A binder for this site had to cover a mixed surface, in which exposed hydrophobic side chains lay among acidic and basic ones on a set of strands and their adjoining loops. The chemical problem was to bury the greasy patches without leaving nearby charges short of water or partners. The target was a DUF5655 domain-containing protein from Bacteroidota, and the binder was a 92-residue minibinder. All structures and binding effects described here were predicted by computation, not measured.

Target sequence: MEQHFERKPVGKKLYEKLKAQMEHDLGQLRVESLECCIHFVSTFTFAAVKILKDKVRVDFSLARQLAHPRVSRAVKMSSHRYLYFVEITKEEDIDQELMEWIREARDKKKKHVISNE

Starting binder sequence: MEEFEFEDFKIKGYKTEKNGFVFEIYDEDGDVLYVVVELKKKKDPNFVFYFPYDDFDDPKDYKEFMKLYNKIKDKYEEFEEIFVRIIANMLN

The predicted pose of the binder on its target:
């Protein structure tokens, strides 16, 4: 874990803010430290973070297309699986829009209950 | 080399010489399933996944492969997402 933060004080602070906001909005998080990056896990990995010197890059997977200027990179894995990357360079980038995308990623495998059907 | 656990499976992942990647999925008995991932540069989907088994002519080896594959098949899309995420973060 600590190797991700080495010589990256700006990235570390952004990561800590992001993680705190995710815990607040999503509840308890399982965090897995890999060599490449940090994974956030529910029943599956729904988001990951790479800590860089002056920014944090967060990724999340959605079942829909997302066209948005904040998305720095997109990877299509299949017709219903897309990986999106967003860069966080300042604390204001950790906002409701980003949290709603991460929440959507975490919840995408929940079954919808159709009460009237 | 990446080493981690997912759903009680131990996974090892590493890069090969030709911009390919291998993931080893170990079950609780230590039996291993290999997944090869190759990166396409220009098209969707960007990644190709396959199982590099040469010995399917031996019924015992095929039976052991199917036993392992059947343990993970319901979650295989989740393994693929993890592998893509790891590779994408390695490459920058």
């Amino acid at each position: 874990m600590e190797q991700h933060f080495e010589r990256k004080p700006v990235g570390k602070k952004l990561y800590e803010k992001l993680k705190a906001q995710m815990e607040h909005d999503l509840g308890q998080l399982r965090v897995e430290s890999l060599e490449c990056c940090i994974h956030f896990v529910s029943t599956f990995t729904f988001a990951a973070v790479k800590i860089l010197k002056d920014k944090v890059r967060v990724d999340f997977s959605l079942a829909r297309q997302l066209a948005h200027p904040r998305v720095s990179r997109a990877v299509k894995m299949s017709s219903h699986r897309y990986l999106y990357f967003v860069e966080i360079t300042k604390e204001e980038d950790i906002d409701q829009e980003l949290m709603e995308w991460i929440r959507e990623a975490r919840d995408k495998k929940k079954k919808h209950v159709i009460s009237n059907e | 080399m990446e080493e981690f656990e997912f759903e009680d499976f131990k996974i090892k992942g590493y890069k090969t010489e030709k911009n390919g990647f291998v993931f080893e999925i170990y079950d609780e008995d230590g039996d291993v399933l290999y997944v090869v991932v190759e990166l396409k540069k220009k098209k969707d989907p960007n990644f190709v996944f396959y199982f590099p088994y040469d010995d399917f002519d031996d019924p015992k080896d095929y039976k052991e492969f199917m036993k392992l594959y059947n343990k993970i098949k319901d979650k295989y899309e989740e393994f693929e997402e993890i592998f893509v995420r790891i590779i994408a973060n390695m490459l920058n």

Each variant was made from, and compared with, the best design up to that point, termed the parent. All mutations were in the binder.

The first variant had glutamine in place of Arg85, in the binder's second helix. The arginine had lain against target His39, Thr45, Ala47 and Ala48, hydrogen-bonded to the Thr45 backbone and formed a salt bridge with Asp59. The mutation was predicted to be detrimental. The variant could not be placed reliably on the target, probably because the shorter, neutral glutamine lacked arginine's reach and charge.

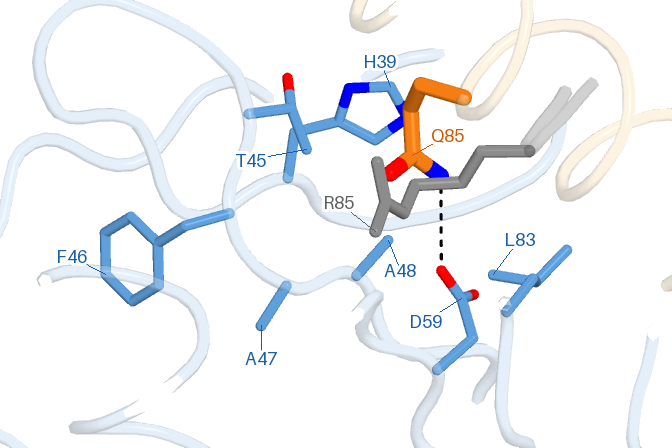
Glutamine (orange, new) in place of binder Arg85 (gray, old), with target residues including His39, Thr45 and Asp59 in blue. Each close-up shows one of several predicted models, with close polar atoms joined by dashes; the description keeps to bonds found in a majority of the models.

Arginine in place of Glu77 was combined with methionine in place of Arg85. Glu77, in the same helix, had touched target Arg81 and hydrogen-bonded to it through its own backbone. Predicted affinity fell below the parent's, and no dependable binding arrangement emerged. Methionine could not pair with target Asp59, and the new arginine may have repelled target Arg81, but these effects were not separated.

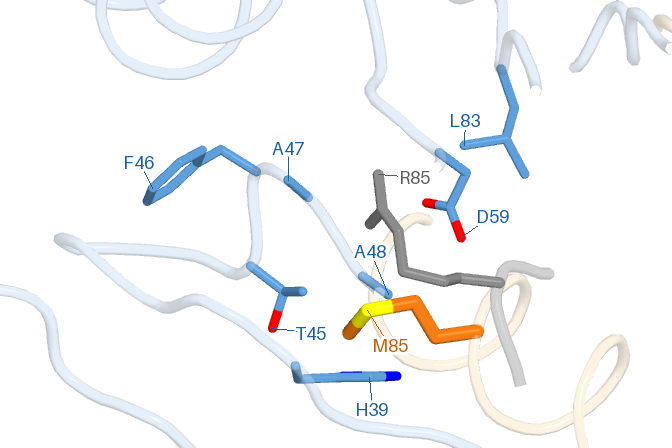
Methionine in place of Arg85, overlaid on the parent's pose near target His39, Thr45 and Asp59.

Aspartate was introduced in place of Val84, a helix residue that had rested on target Met77. The interface was predicted to become weaker, and its geometry was left uncertain. Burying a carboxylate against methionine would probably have cost hydration with nothing in return.

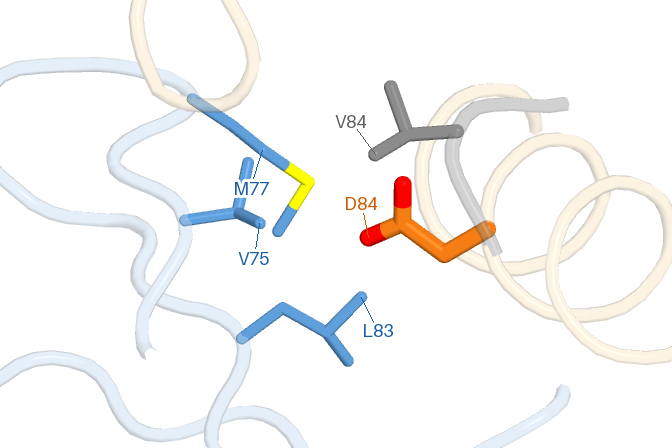
Aspartate in place of Val84, overlaid on the parent's pose near target Val75, Met77 and Leu83.

Another variant had tyrosine in place of Phe6, a first-strand residue without a persistent target contact. It showed better predicted binding and became the parent. Tyr6 packed against target Phe44, and binder Ile82 reached target Thr45, although the backbone hydrogen bond from binder Glu77 was lost. Tyrosine plausibly suited this loop by offering a polar tip along with an aromatic face.

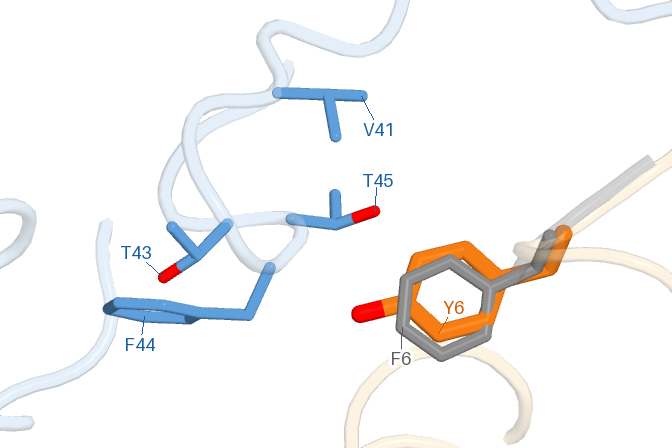
Tyrosine in place of Phe6, beside target Thr43, Phe44 and Thr45.

On the same strand, lysine was put in place of Phe4, which had contacted target Leu34. The mutation was predicted to be strongly detrimental, and the model settled on no trustworthy complex. Loss of aromatic cover for the leucine was a likely cause.

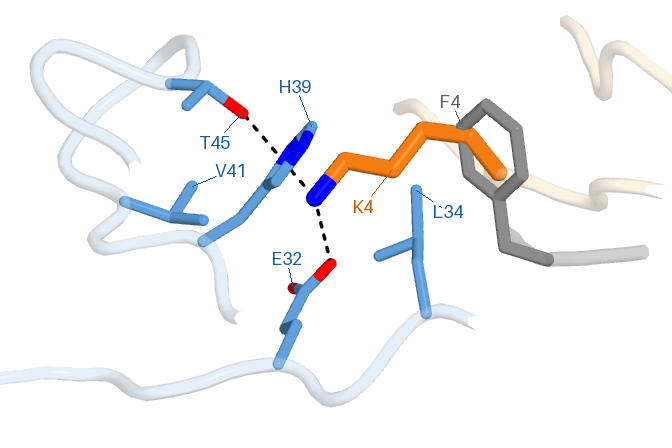
Lysine in place of Phe4, near target Glu32, Leu34 and His39.

Asparagine in place of Asp31 altered a fourth-strand position with no lasting target contact. Affinity was expected to drop below the parent's. Asn31 also stayed clear of the target. Binder Glu77 regained its backbone hydrogen bond, while Glu78 and Ile82 lost their packing on target Phe44 and Thr45. The contacts did not explain how the mutation acted from a distance.

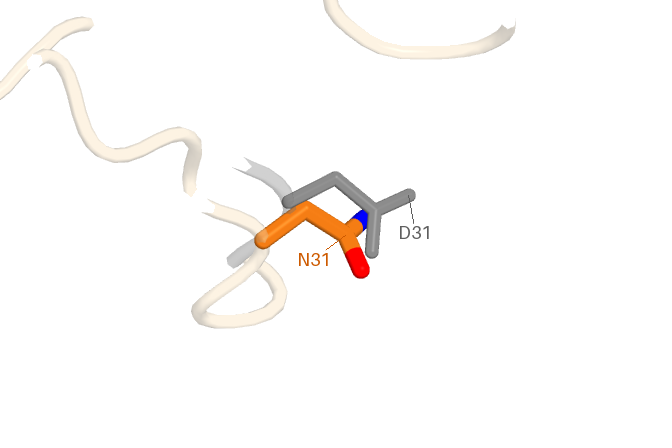
Asparagine in place of Asp31, with no target residue close enough to be drawn.

Leucine in place of Glu7 was paired with aspartate in place of Asn92. Glu7, in a loop, had only grazed target Thr43, and the C-terminal Asn92 had hydrogen-bonded through its backbone to target Arg57. The predicted interface became much stronger, and both mutations were carried forward. Leu7 packed on target Phe44, and Asp92 formed salt bridges with target Lys50 and Arg57. Each matched its surroundings, one hydrophobic and the other basic, but neither was tested alone.

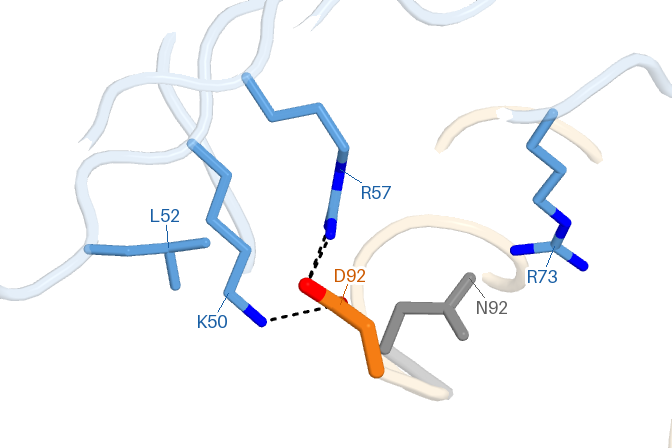
Aspartate in place of Asn92, near target Lys50, Arg57 and Arg73.

Leucine was then tried in place of Val84, the binder residue lying on target Met77. The variant showed poorer predicted binding. Leu84 kept that contact and binder Glu81 gained a salt bridge to target Arg81, but binder Phe47 left target Val75, and Asp92 lost its salt bridge to target Arg57. The larger side chain may have disturbed the seating of the helix.

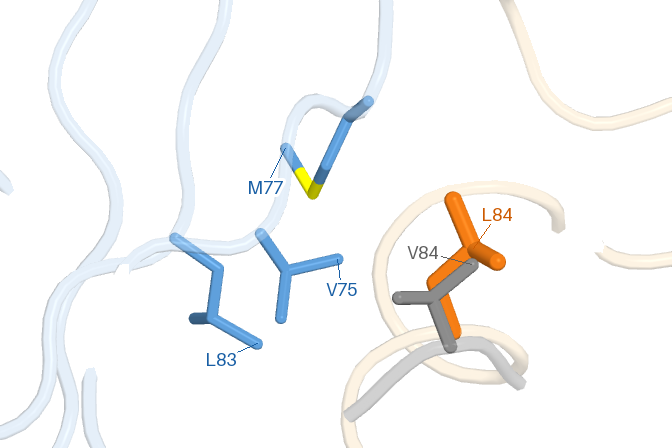
Leucine in place of Val84, beside target Val75, Met77 and Leu83.

One variant carried glutamate in place of both Ala88 and Asp92. Ala88, in the second helix, had touched target Phe85 and made a backbone hydrogen bond to Arg73, while Asp92 had paired with target Lys50 and Arg57. The combination was predicted to be highly detrimental. Glu88 formed a salt bridge with target Arg73 but pressed against hydrophobic Val75 and Phe85, and Glu92 only brushed its former partners. Binder Arg85 also lost its hydrogen bonds to the target backbone. Either the partly buried charge or the lost terminal salt bridges could have been responsible.

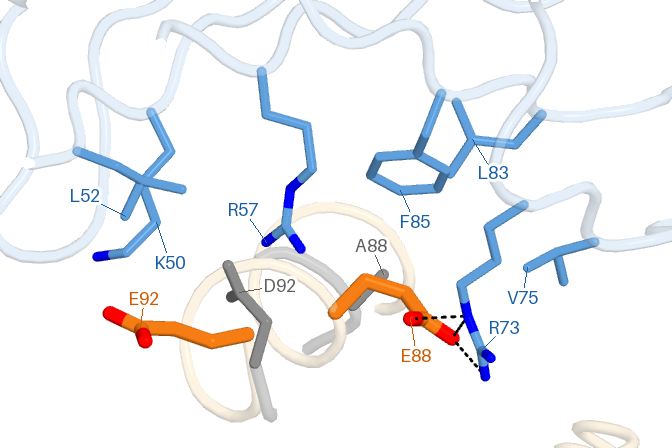
Glutamate in place of Ala88 and Asp92, near target Lys50, Arg57, Arg73 and Phe85.

Aspartate in place of Glu80 shortened a helix side chain that had formed a salt bridge with target Arg81. Computed affinity sank below the parent's. The salt bridge survived, so the contacts offered no explanation, although aspartate's lower helix propensity may have contributed.

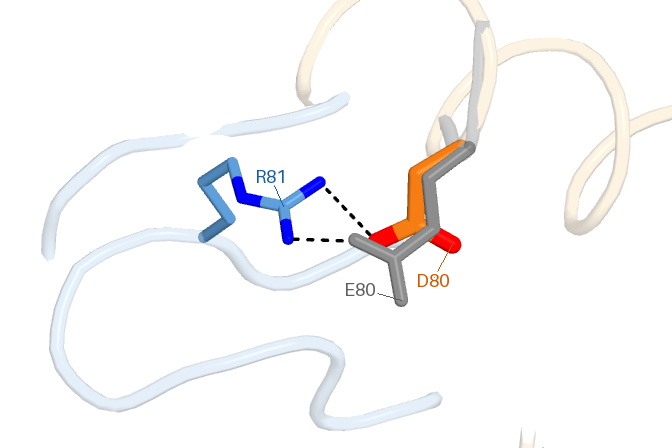
Aspartate in place of Glu80, beside target Arg81.

Lysine in place of Glu78 was combined with tyrosine in place of Asn89, both in the second helix. Glu78 had touched target Phe44 and paired with Lys109. Asn89 had contacted target Cys36 and Cys37 and hydrogen-bonded to Lys50 and Asp59. The interface was predicted to become much weaker. Lys78 lost the salt bridge and approached the like charge of target Lys108, while Tyr89 spread onto target Val49, Lys50 and Phe85. Repulsion, crowding or both may have outweighed the extra packing.

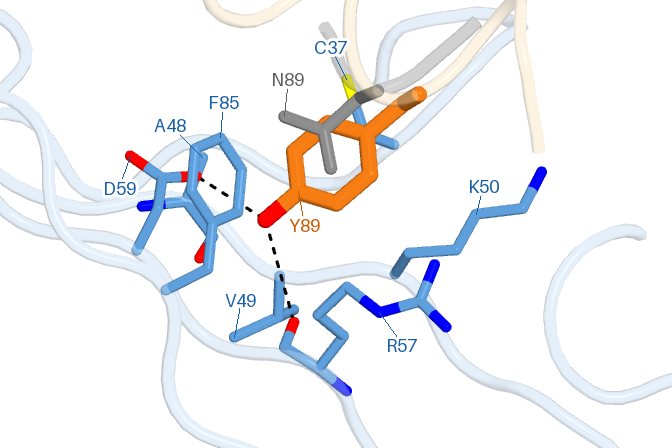
Tyrosine in place of Asn89, near target Cys37, Lys50, Asp59 and Phe85.

Phenylalanine in place of Val84 offered an aromatic ring to valine's partner, target Met77. The variant bound less well in the prediction. Phe84 reached target Val75 as well as Met77, but binder Phe47 lost its contact with Val75, as it had with leucine. Together, these substitutions suggested that position 84 suited a small nonpolar side chain.

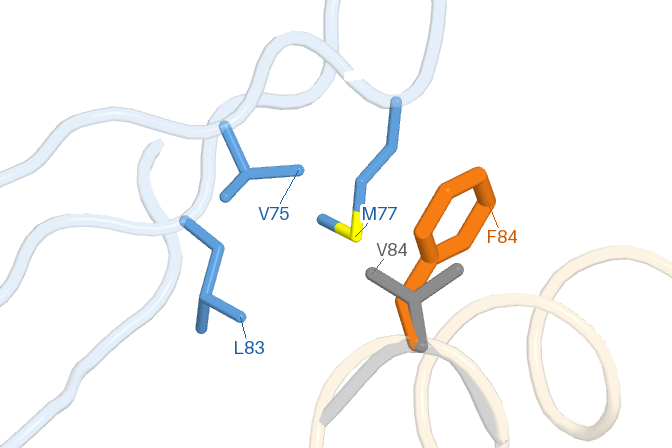
Phenylalanine in place of Val84, beside target Val75, Met77 and Leu83.

Histidine was put in place of Tyr6, which in this parent packed on target Phe44 and hydrogen-bonded to the Thr45 backbone. The predicted effect was unfavorable. His6 touched both residues without making the hydrogen bond, and binder Ile82 lost contact with target His39. Histidine probably fell short of the backbone that tyrosine's hydroxyl could reach, a group that phenylalanine had also lacked.

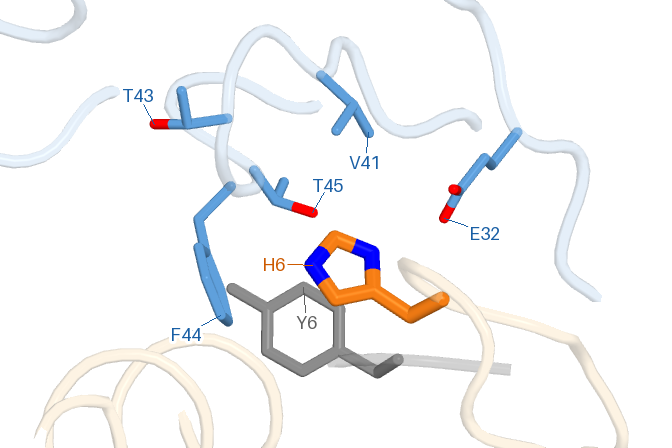
Histidine in place of Tyr6, beside target Thr43, Phe44 and Thr45.

Isoleucine in place of Ala88 enlarged the residue facing target Arg73 and Phe85. Predicted affinity rose above the parent's, and the mutation was retained. Ile88 packed against both target residues, binder Phe49 reached target Met77, and binder Glu77 formed a salt bridge with target Arg81. Some contacts were lost, including the bond from binder Arg85 to the target Thr45 backbone. Isoleucine probably covered the ring and the arginine's aliphatic stem better than alanine, without burying a charge.

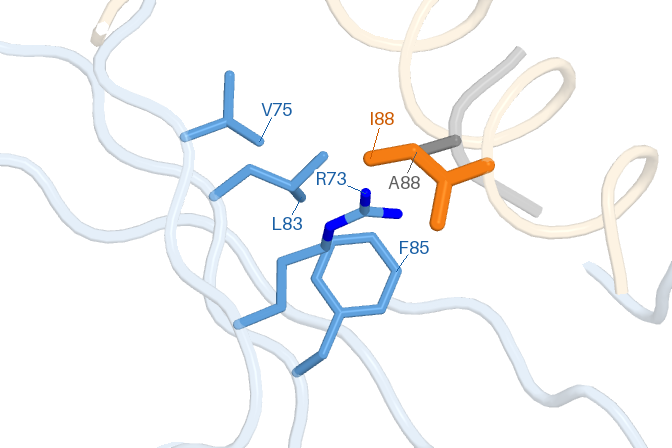
Isoleucine in place of Ala88, near target Arg73, Val75 and Phe85.

Lysine in place of Phe4 was tested again in this new parent, where the phenylalanine still lay on target Leu34. The modelled interface became weaker. This time a pose was resolved, with Lys4 touching target Leu34, pairing with Glu32 and hydrogen-bonding to His39 and Thr45. However, binder Tyr6 lost its hydrogen bond and Leu7 left target Phe44. The new polar contacts apparently did not make up for the ring and the disturbed neighbors.

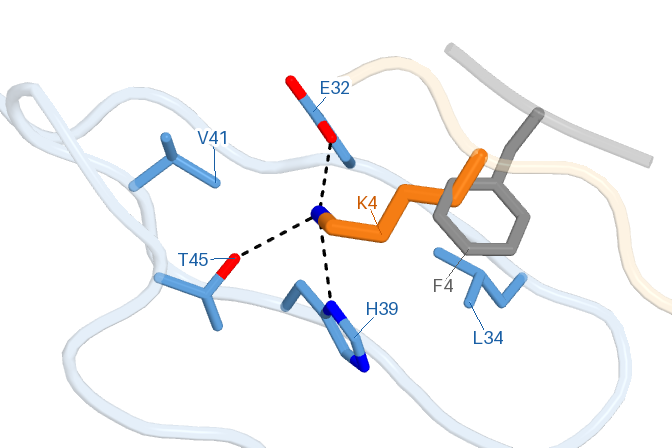
Lysine in place of Phe4, beside target Glu32, Leu34, His39 and Thr45.

Isoleucine in place of Phe56 changed a loop residue that made no regular contact with the target. Predicted binding was essentially unchanged, and the parent was kept. Ile56 also remained outside the interface, and the loss of packing between binder Phe49 and target Met77 seemed to matter little.

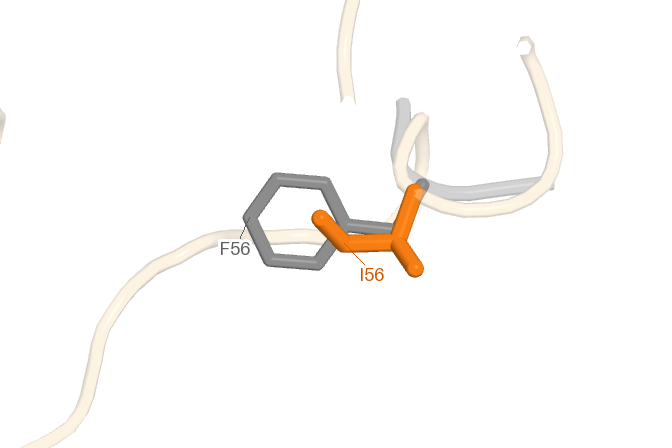
Isoleucine in place of Phe56, with no target residue within drawing range.

Glutamate was introduced in place of Ile82, a helix residue that had packed on target Thr45. The mutation was predicted to be inconsequential and was not adopted. Glu82 hydrogen-bonded to target His39 and Thr45, while binder Arg85 lost contact with target Ala48 and Asn89 lost its bond to target Asp59. The gains and losses may have cancelled.

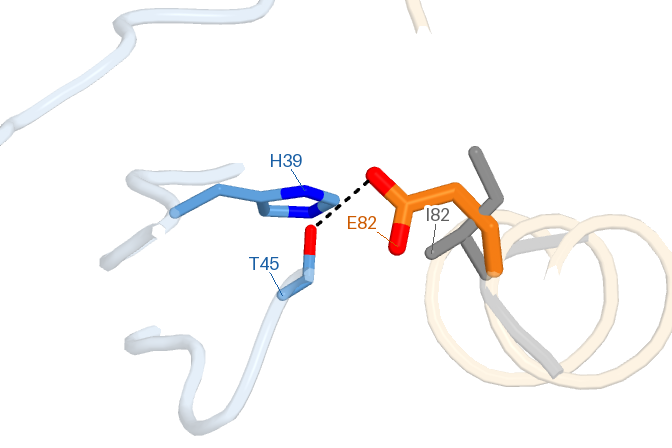
Glutamate in place of Ile82, beside target His39 and Thr45.

Isoleucine in place of Val32 added a methylene group at a fourth-strand position lacking stable target contacts. Expected affinity stayed about level with that of the parent, which was kept. Ile32 gained no partner, consistent with a conservative change away from the interface.

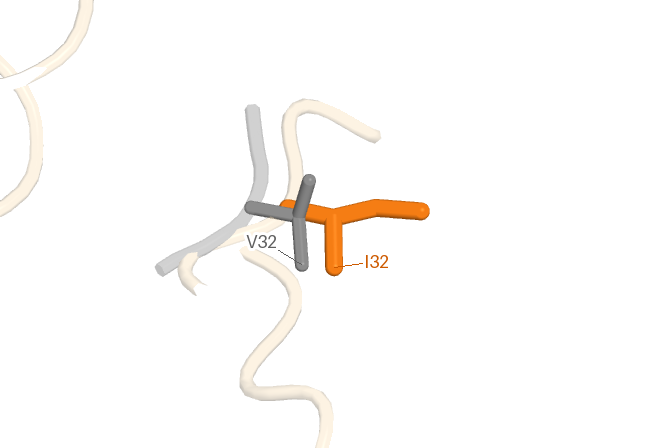
Isoleucine in place of Val32, with no target residue near enough to be shown.

Isoleucine in place of Glu2 was paired with aspartate in place of Glu78. Glu2, on the first strand, had lain along target Leu34, Glu35 and Cys36 and hydrogen-bonded to the backbone of Glu35 and Cys36. Glu78 had touched target Phe44 and paired with Arg81 and Lys109. The interface was predicted to weaken. Ile2 kept the packing but lost the hydrogen bonds, and Asp78 kept the salt bridge to Lys109 but not to Arg81. Either loss could have accounted for the result.

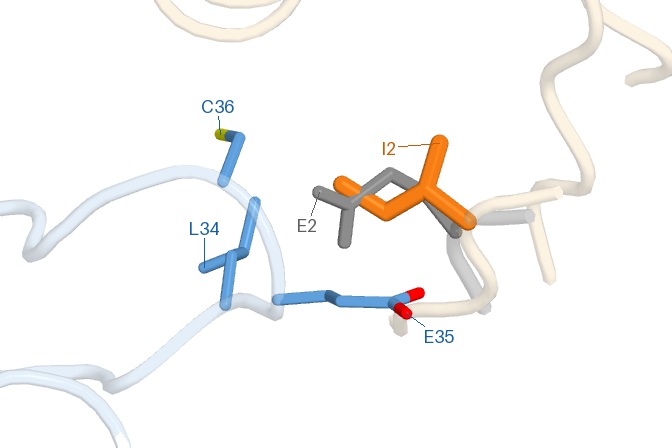
Isoleucine in place of Glu2, beside target Leu34, Glu35 and Cys36.

The best design overall carried tyrosine in place of Phe6, leucine in place of Glu7, isoleucine in place of Ala88 and aspartate in place of Asn92. Its interface was modelled with confidence, and it was predicted to bind far better than the starting design.

Final binder sequence: MEEFEYLDFKIKGYKTEKNGFVFEIYDEDGDVLYVVVELKKKKDPNFVFYFPYDDFDDPKDYKEFMKLYNKIKDKYEEFEEIFVRIIINMLD

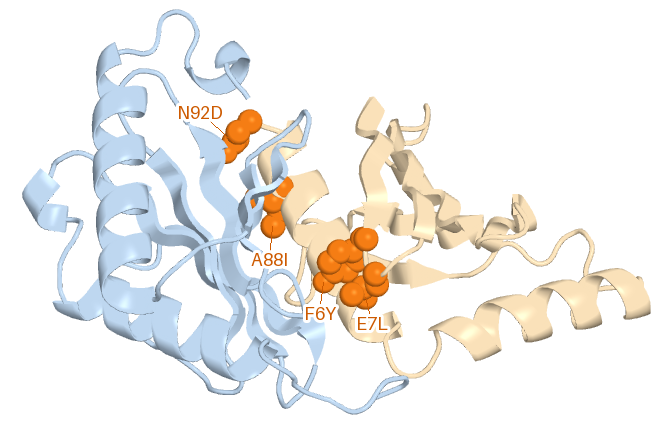
The final complex, with the target in pale blue, the binder in pale orange and side chains differing from the start as orange spheres.

The predictions favored a binder that laid a helix across the target's strands and covered the adjoining loops with its N-terminal segment. On the helix, they favored arginine at position 85 for target Asp59, compact valine at 84 for Met77, and isoleucine at 88 for Arg73 and Phe85. Near the N-terminus, they favored phenylalanine at 4 for target Leu34 and tyrosine at 6 for Phe44 and the Thr45 backbone. Acidic residues at 77, 78, 80 and 81 faced the basic patch around target Arg81 and Lys109, with glutamate preferred to aspartate at 80.

Support for Leu7 against target Phe44, Asp92 against Arg57, and the hydrogen-bonding Glu2 and Asn89 came from paired mutations and was less specific. Position 82 accepted either isoleucine or glutamate. The predictions argued against charge at 4 or 84, extra bulk at 84 and loss of Arg85, and less directly against glutamate at 88 or basic residues at 77 and 78. Additional contacts were no guarantee of better predicted binding when they came at the expense of existing ones.